# Reading a nanobody interface, swap by swap

## The target and its site

The target is a DUF402 domain-containing protein from Streptomyces, and the sequence here may be only one domain of it. The binder is a nanobody of 113 residues. No laboratory measurement stands behind what follows: structures and binding effects alike are computed predictions.

Target sequence: MTDRPMELRGFAAALAVRLPGTWTSHYHQHAAYPEQFALGNRVWDLGHVHWAVTQFVLRHDAELNGSHGQRLYVIERPLKPGQFLVTPLQPSVEIDYFDDVDEPSGIAVPGDPARAAAAVARRLLPRYQHALAAVRRNSPTARTGQPAPSTRNTLPLADGLPTRPSSGHAPYLR

Starting binder sequence: DVQLQASGGGSVQAGGSLRLSCVASQNLSLAYYLGWYRQVPGSQRERVALIQTFTTTYAGSVEGRFTISRDNAKNSIYLQMNNLKPEDSAVYYCRAWRGRSYWGQGTQVTVSS

In silico complex, binder last:
Amino acid sequence: MTDRPMELRGFAAALAVRLPGTWTSHYHQHAAYPEQFALGNRVWDLGHVHWAVTQFVLRHDAELNGSHGQRLYVIERPLKPGQFLVTPLQPSVEIDYFDDVDEPSGIAVPGDPARAAAAVARRLLPRYQHALAAVRRNSPTARTGQPAPSTRNTLPLADGLPTRPSSGHAPYLR
Amino acid sequence: DVQLQASGGGSVQAGGSLRLSCVASQNLSLAYYLGWYRQVPGSQRERVALIQTFTTTYAGSVEGRFTISRDNAKNSIYLQMNNLKPEDSAVYYCRAWRGRSYWGQGTQVTVSS
């Protein structure tokens, strides 16, 4: 057993191979702070992971992609060396499809990939898969016999891919 | 159970400005999305501006003229509307999405030529 924490790239890859189903890992090194915005906008956690992405310059992050459009976001836990945060990402659908869907939220996990995978599979994946199913049931195309609603009440998600920072938050450097 | 109170509407001549305000009963920093929408009688509601965690977006018809902002200390979001046109006349609604949508009651904006 090693006392040294794994680096994020290696941890994400090790986690992906240990989760149930088929997962791939994708590591991103940020050249500049705005490179964290695309995934940071999609974090499906208004608590600890939201705090981490809004209050810190991450410098890197990782994404795990699973079957049926599952996406997990993995970062080092700020101020806790050797630990990681794992959270679902919101699916890329209209905002209205999230109405009345319980937030799955992320979890903090130990740096040992086997223990982390056990925690994600037990504590995170059931809530996440339940939330994804609920979002899909809210989709007009998921309801049998119902026509798609008018597009004027549900703006396309593509209109929500902006290029400007939303506020003047001053994140702490890592 | 978040309540949103919209205000700041009124009548203005084309080329004028208005600032809409929306005050929430609870902390807005915990919302995934904050936005302004508008609806003209007989038409569907349209998104005008949206704040996400890091970025903002605007409908093409208002880009460059409207600015959405928020003040977390006051639990408020704002829509600064400059160079108003008659086509901007509508009831404007604020929205906060925090696990579900919460809507303000609307505020009328009327732009005369």
């Amino acid at each position: 057993m090693t006392d040294r924490p794994m680096e994020l790239r290696g941890f994400a890859a090790a986690l992906a191979v240990r989760l149930p189903g088929t997962w791939t890992s994708h590591y991103h090194q940020h050249a500049a702070y705005p490179e964290q915005f695309a995934l940071g906008n999609r974090v499906w956690d208004l608590g600890h992971v939201h705090w981490a992405v809004t209050q810190f310059v991450l410098r890197h992050d990782a994404e795990l992609n699973g079957s049926h459009g599952q996406r997990l976001y993995v970062i080092e836990r700020p101020l806790k060396p050797g630990q990681f945060l794992v959270t679902p990402l919101q699916p890329s659908v209209e905002i209205d499809y999230f109405d009345d869907v319980d937030e799955p939220s992320g979890i903090a996990v130990p740096g040992d990939p086997a223990r982390a995978a056990a925690a994600v599979a037990r504590r995170l994946l059931p809530r996440y898969q339940h939330a994804l199913a609920a979002v899909r049931r809210n989709s007009p195309t998921a309801r049998t016999g119902q026509p798609a609603p008018s597009t004027r009440n549900t703006l396309p998600l593509a209109d929500g891919l902006p290029t400007r920072p939303s506020s003047g938050h001053a994140p702490y450097l890592r | 159970d978040v309540q949103l109170q919209a205000s700041g509407g009124g009548s203005v001549q084309a080329g004028g400005s208005l600032r809409l305000s929306c005050v929430a009963s609870q902390n807005l920093s915990l919302a995934y999305y904050l936005g302004w929408y508008r609806q003209v009688p007989g038409s569907q509601r349209e998104r005008v501006a949206l704040i996400q965690t890091f970025t903002t977006t605007y409908a093409g018809s208002v880009e460059g003229r409207f600015t959405i902002s928020r003040d977390n200390a006051k639990n408020s979001i704002y829509l600064q509307m400059n160079n108003l046109k008659p086509e901007d006349s509508a009831v404007y609604y604020c929205r906060a999405w925090r696990g579900r949508s919460y809507w303000g009651q609307g505020t009328q904006v009327t732009v005369s030529s």

Residues are numbered sequentially along each chain, not by an antibody scheme.

The site combines a greasy helical patch with an acidic loop. On the target's helices, Phe37, Gly40, Asn41, Val53 and Thr54 surround the binder's Phe54, from CDR2. Nearby, the target's Ile95 and Phe98 meet the binder's Trp97, from CDR3, while Ile95 also touches Tyr33, from CDR1. The target's loops supply Trp44, Asp45, Leu46 and Glu103, which meet the binder's Tyr32, and Asp99 and Asp100, which face CDR3. The binder's Arg95 and Arg100 form salt bridges with the target's Asp96 and Asp100.

## Trp97Gln

What happens when Trp97, in the binder's CDR3, becomes glutamine?

This mutant scores far below the starting design, which remains the working design. Trp97 lies against the target's Ile95 and Phe98 and hydrogen-bonds to Asp99. With Gln97 the model finds no placement it trusts, so no new contacts can be read. Losing a large aromatic surface beside two greasy residues may be the cost.

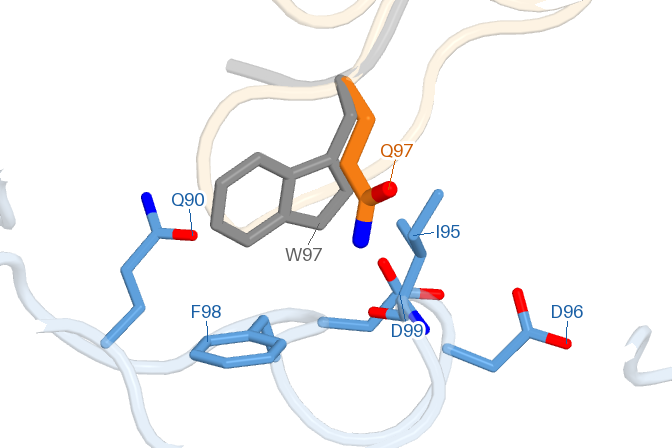
Trp97Gln laid onto the starting design's pose, with the old side chain gray, the new one orange and the target's Gln90, Ile95, Asp96, Phe98 and Asp99 blue. In every panel, a dashed line is a polar contact in that particular model; the text counts only contacts that most of the models share.

## Tyr32Phe, Gln52Glu, Trp97Gln and Gly99Ser

Now four swaps arrive together: Tyr32Phe in CDR1, Gln52Glu in CDR2, and Trp97Gln and Gly99Ser in CDR3. Does the group help or hurt?

Predicted binding is improved, and all four swaps enter the working design. Phe32 keeps Tyr32's contacts with the target's Trp44, Asp45, Leu46 and Glu103 but gives up its hydrogen bonds to Glu103 and the backbone of Asp45. Residue 52 trades contact with Asn41 for a salt bridge to the target's Arg42. Gln97 loses the packing of Trp97, yet bonds to Asp99 and the backbone of Ile95. Ser99 pairs backbone to backbone with Val101 as well as Asp100. The pose shifts, and the binder's Arg95 gains a salt bridge to Asp99. The new opposite-charge pairs may contribute, but no single swap can claim the gain.

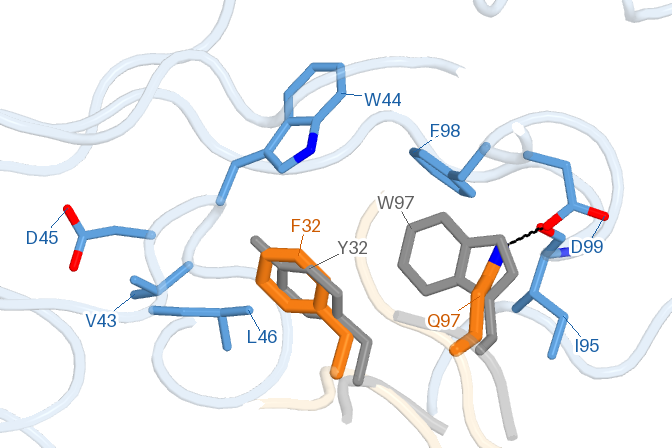
Tyr32Phe and Trp97Gln, shown with the target's Val43, Trp44, Asp45, Leu46, Ile95, Phe98 and Asp99.

## Tyr33Trp

Would tryptophan serve better than tyrosine at position 33, in CDR1?

By the score, this mutant is far inferior, and the working design stands. Tyr33 hydrogen-bonds to the target's Gln90 and rests against Ile95. The model offers no dependable pose for Trp33. The larger side chain may not fit this version of the binder, though the contacts do not settle the matter.

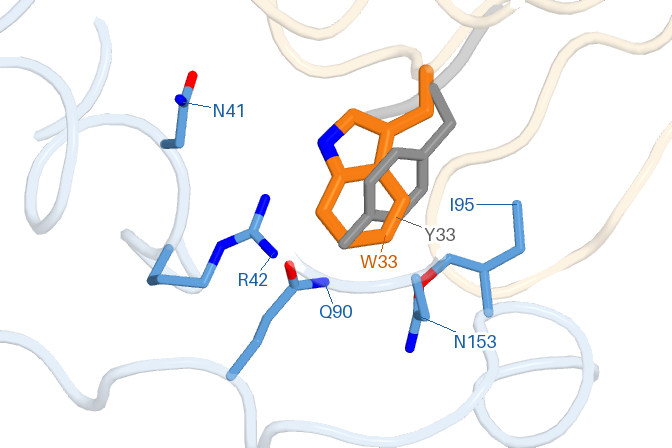
Tyr33Trp laid onto the working design's pose, near the target's Asn41, Arg42, Gln90, Ile95 and Asn153.

## Tyr33Trp and Thr57Gly

Does the picture change if Tyr33Trp is joined by Thr57Gly, at the far end of CDR2?

The pair also scores far below the working design, which is kept. Thr57 has no lasting contact with the target, whereas Tyr33 touches Gln90 and Ile95. Again the model cannot place the mutant reliably. Since Tyr33Trp alone fares just as badly, the plain inference is that the small glycine does not rescue it here.

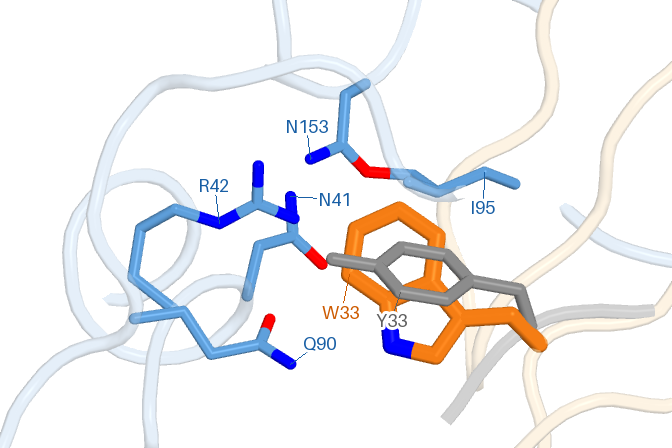
Tyr33Trp laid onto the working design's pose, near the target's Asn41, Arg42, Gln90, Ile95 and Asn153.

## Phe54Asn and Arg95Asn

Can asparagine stand in for both Phe54, in CDR2, and Arg95, in CDR3?

The double mutant is predicted to diminish binding by a wide margin, so neither swap is carried forward. Phe54 sits against the target's Phe37, Gly40, Asn41, Val53 and Thr54, and its backbone bonds to Asn41. Arg95 touches Ile95 and forms salt bridges with Asp96 and Asp99. No believable pose emerges for the replacements. Asparagine is neither greasy nor charged, so it may serve both places poorly; the two effects cannot be separated.

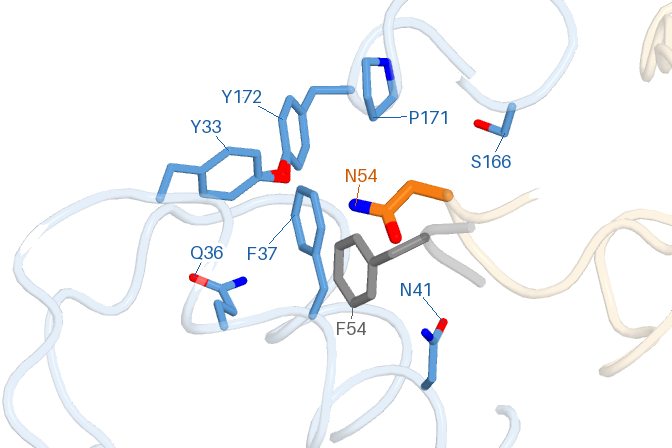
Phe54Asn laid onto the working design's pose, near the target's Tyr33, Gln36, Phe37, Asn41, Ser166, Pro171 and Tyr172.

## Tyr33Leu and Thr56Asp

What if position 33 becomes leucine while Thr56, in CDR2, becomes aspartate?

Predicted binding is greatly reduced, and the working design is unchanged. Tyr33 offers the target both a hydrogen bond, to Gln90, and contact with Ile95; Thr56 has no steady partner. The mutant's own contacts cannot be trusted. Leucine is greasy but cannot hydrogen-bond through its side chain, which may matter, although Asp56 could share the blame.

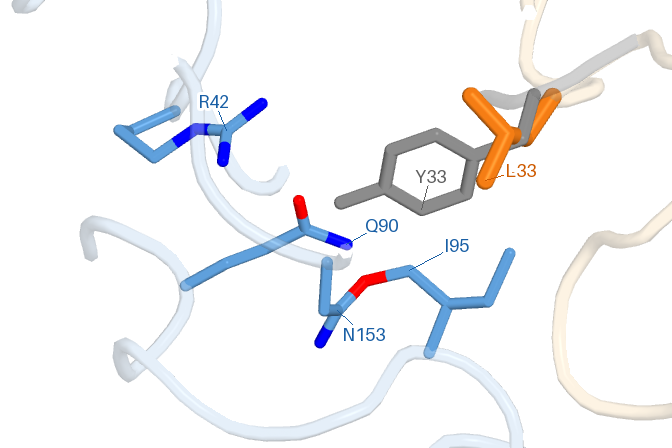
Tyr33Leu laid onto the working design's pose, near the target's Arg42, Gln90, Ile95 and Asn153.

## Phe54Leu and Thr55Tyr

How does CDR2 fare with Phe54Leu and Thr55Tyr side by side?

It scores far below the working design, and both swaps are dropped. Phe54 fills the helical patch around the target's Phe37 and Val53, while Thr55 hydrogen-bonds to Asn41. The model loses confidence in where the mutant sits. A smaller greasy residue next to a much bulkier neighbor may upset this region, but the pair alone cannot say which swap matters.

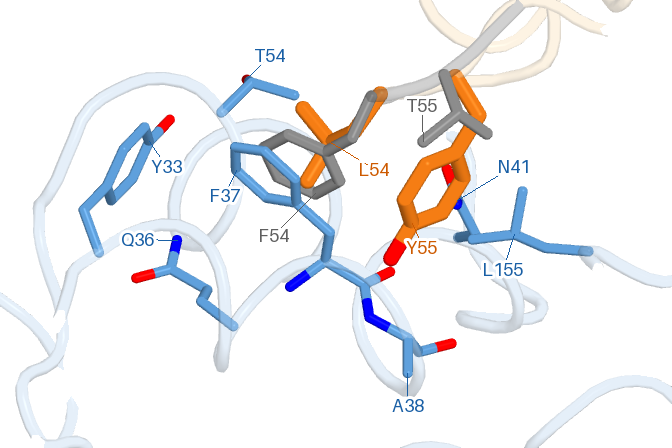
Phe54Leu and Thr55Tyr laid onto the working design's pose, near the target's Tyr33, Gln36, Phe37, Ala38, Asn41, Thr54 and Leu155.

## Thr56Asp, Tyr58Met, Arg95Gly and Ser99Tyr

Four swaps again: Thr56Asp and Tyr58Met in CDR2, Arg95Gly and Ser99Tyr in CDR3. Do they improve on the working design?

They do not; the mutant is far inferior by the score, and nothing is kept. Thr56 and Tyr58 lack steady target contacts. Arg95 reaches Ile95, Asp96 and Asp99, and Ser99 pairs through its backbone with Asp100 and Val101. No secure pose replaces these. Glycine removes a positive charge that faces two aspartates, a likely loss, but the other swaps may also contribute.

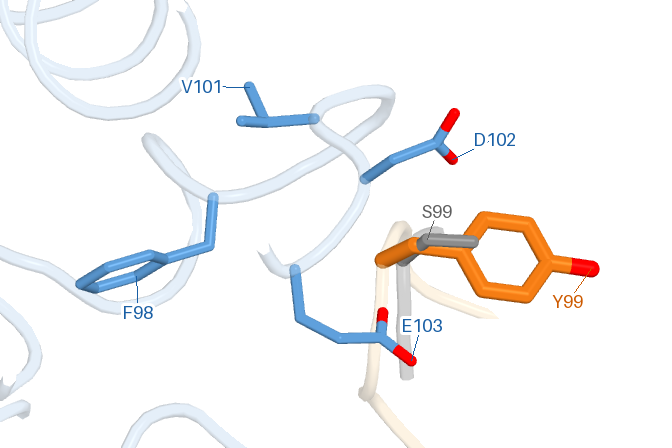
Ser99Tyr laid onto the working design's pose, near the target's Phe98, Val101, Asp102 and Glu103.

## Leu30Tyr, Phe32Asn, Thr53His and Tyr58Arg

What do Leu30Tyr and Phe32Asn in CDR1 do when combined with Thr53His and Tyr58Arg in CDR2?

Together they are predicted to diminish binding severely, and the working design survives intact. Leu30 only grazes the target's Leu46, and Tyr58 has no steady contact. Phe32 lies against Trp44, Asp45, Leu46 and Glu103, while Thr53 bonds to Asn41 through its backbone. The mutant gets no reliable placement. Swapping aromatic Phe32 for small, polar asparagine may weaken the contact with Trp44 and Leu46, but four changes blur the cause.

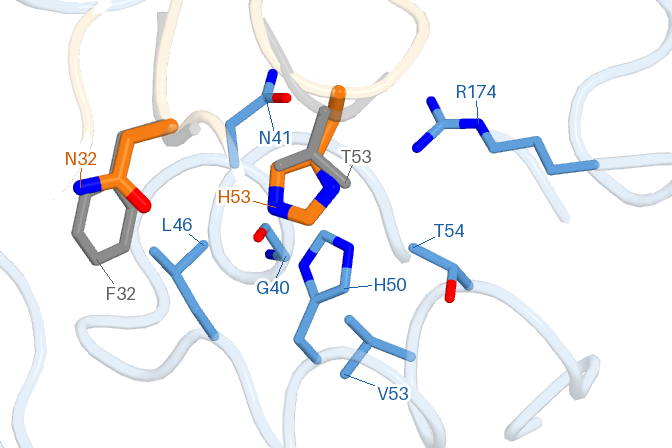
Phe32Asn and Thr53His laid onto the working design's pose, near the target's Gly40, Asn41, Leu46, His50, Val53, Thr54 and Arg174.

## Phe54Leu

Is leucine acceptable at position 54 when nothing else changes?

On its own, Phe54Leu still scores far below the working design, so phenylalanine stays. It meets Phe37, Gly40, Asn41, Val53 and Thr54 on the target; with leucine, the predicted pose is not credible. Leucine is greasy too, so greasiness alone seems insufficient, and the aromatic ring may be what counts.

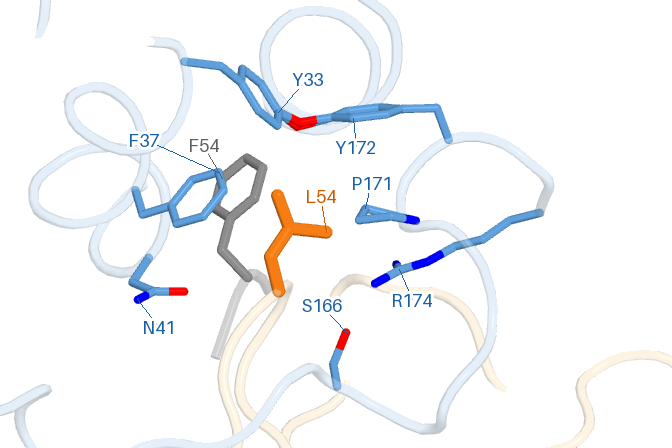
Phe54Leu laid onto the working design's pose, near the target's Tyr33, Phe37, Asn41, Ser166, Pro171, Tyr172 and Arg174.

## Phe54Trp

If an aromatic ring is useful at position 54, would a larger one do?

Predicted binding is again much reduced, and Phe54 remains. The contacts at stake are the same helical ones, and the model cannot settle Trp54 among them. Tryptophan is aromatic but bigger, so size may matter here as well as ring character.

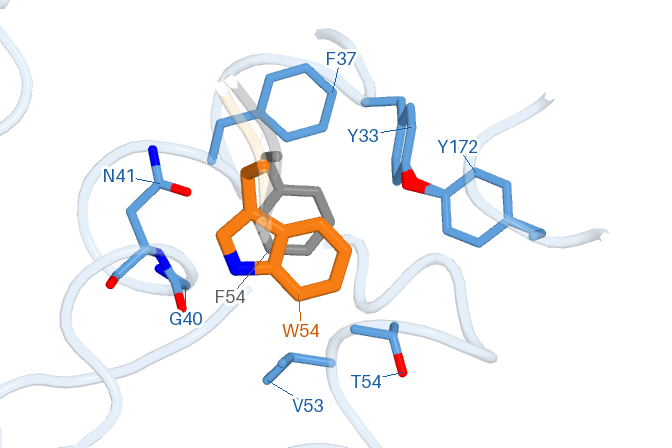
Phe54Trp laid onto the working design's pose, near the target's Tyr33, Phe37, Gly40, Asn41, Val53, Thr54 and Tyr172.

## Ala31Phe and Thr57Gly

What follows from Ala31Phe in CDR1 together with Thr57Gly in CDR2?

This mutant scores above the working design, and both swaps are adopted. Their direct contacts are modest: Phe31, like Ala31, just brushes the target's Leu46, and Gly57 lightly meets Leu155 and Ala158. The pose shifts, bringing the binder's Arg98 against Glu103 and Ser99 against Asp102. Arginine near an acidic residue is a plausible source of gain, but the credit cannot be divided between the swaps.

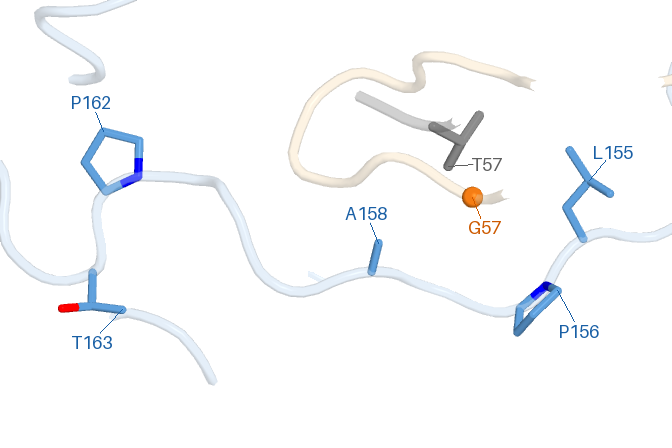
Thr57Gly, shown with the target's Leu155, Pro156, Ala158, Pro162 and Thr163.

## Thr55Asp and Ser101Ile

Can Thr55Asp, in CDR2, and Ser101Ile, in CDR3, extend the working design?

By the score the pair is far inferior, and it is set aside. Thr55 hydrogen-bonds to the target's Asn41, and Ser101 to Asp99. Neither new residue receives a trustworthy position. Isoleucine's side chain cannot hydrogen-bond, so the Asp99 contact may suffer, though Asp55 might be equally responsible.

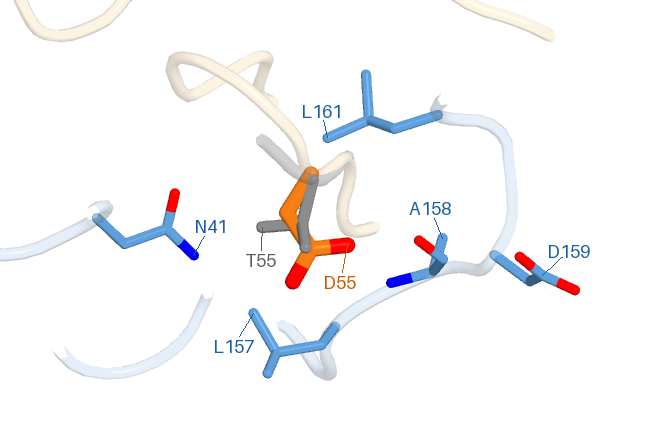
Thr55Asp laid onto the working design's pose, near the target's Asn41, Leu157, Ala158, Asp159 and Leu161.

## Thr55Gly and Ser101Ile

And if position 55 becomes glycine instead, still with Ser101Ile?

The mutant is predicted to diminish binding just as drastically, leaving the working design in place. The same bonds to Asn41 and Asp99 are at risk, and no solid pose appears. Neither new side chain can hydrogen-bond, a reasonable explanation, but Ser101Ile is common to both pairs and the blame stays shared.

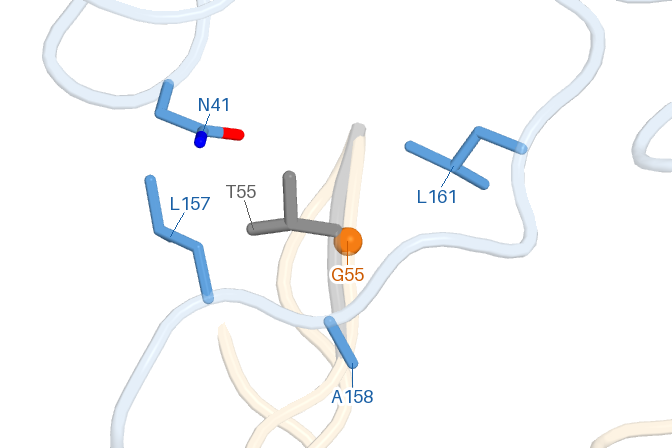
Thr55Gly laid onto the working design's pose, near the target's Asn41, Leu157, Ala158 and Leu161.

## Tyr33Trp, asked again

The working design now carries Phe31 and Gly57. Does Tyr33Trp behave differently in it?

Yes: it is now superior by the score, and Trp33 joins the working design. The hydrogen bond to Gln90 goes, but Trp33 lies against Gln90, Ile95 and Phe98, where Tyr33 touched only Ile95 in this way. The pose shifts; Ser99 leaves its packing against Asp102, rests against Asp100 and bonds to the backbone of Val101. Broader aromatic contact may explain the gain. Trp33 with Gly57 failed earlier without Phe31, so Phe31 appears to make the difference, though its slight contact does not show how.

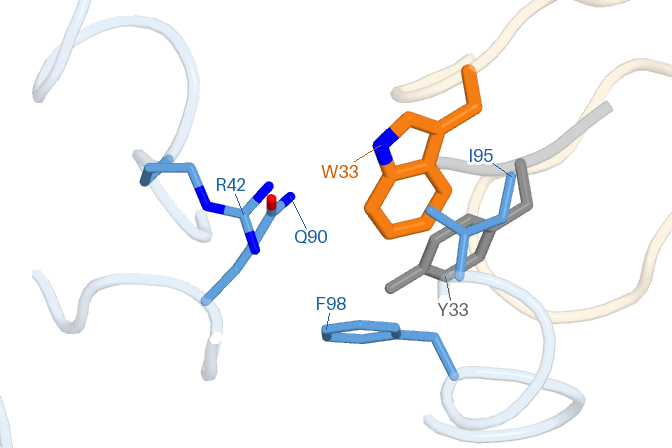
Tyr33Trp, shown with the target's Arg42, Gln90, Ile95 and Phe98.

## The overall best

The best design is this last mutant, which scores far above the start. It carries Ala31Phe, Tyr32Phe, Tyr33Trp, Gln52Glu, Thr57Gly, Trp97Gln and Gly99Ser, and its predicted interface is confident.

Best binder sequence: DVQLQASGGGSVQAGGSLRLSCVASQNLSLFFWLGWYRQVPGSQRERVALIETFTTGYAGSVEGRFTISRDNAKNSIYLQMNNLKPEDSAVYYCRAQRSRSYWGQGTQVTVSS

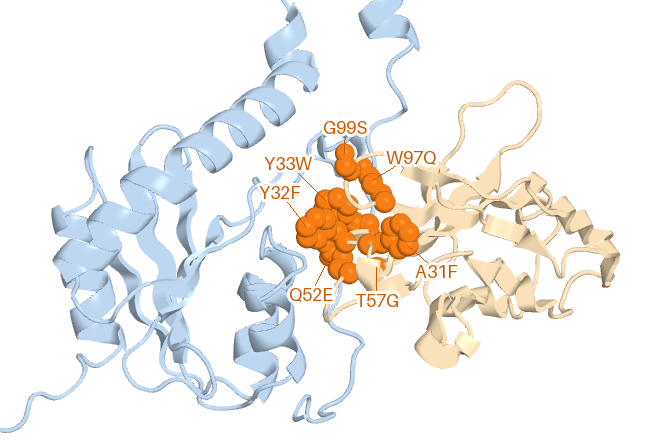
The whole complex, with the target pale blue, the binder pale orange and the side chains that differ from the start as orange spheres.

## What this target wants from a binder

The predictions favor phenylalanine at position 54, against the helical patch: leucine and tryptophan each fail alone, and asparagine fails alongside another swap. They favor aromatic residues at 32 and 33, facing Trp44 and Leu46, and Ile95 and Phe98, respectively. Tryptophan at 33 depends on its surroundings, so a swap that fails once can merit a second test after the background changes.

Charge should complement the target. Glu52 pairs with Arg42, while Arg95, Arg98 and Arg100 pair with Asp96, Glu103 and Asp100. Removing Arg95 looks unwise, although it was only tried in combinations.

Small, polar residues suit Thr55, Ser99 and Ser101, which hydrogen-bond to the target; their replacements failed only in company, so that advice is tentative. Gln97 works within the best design but not as a lone change to the start. The predictions therefore advise against trimming Phe54, stripping positive charge from CDR3, or judging any swap apart from its background.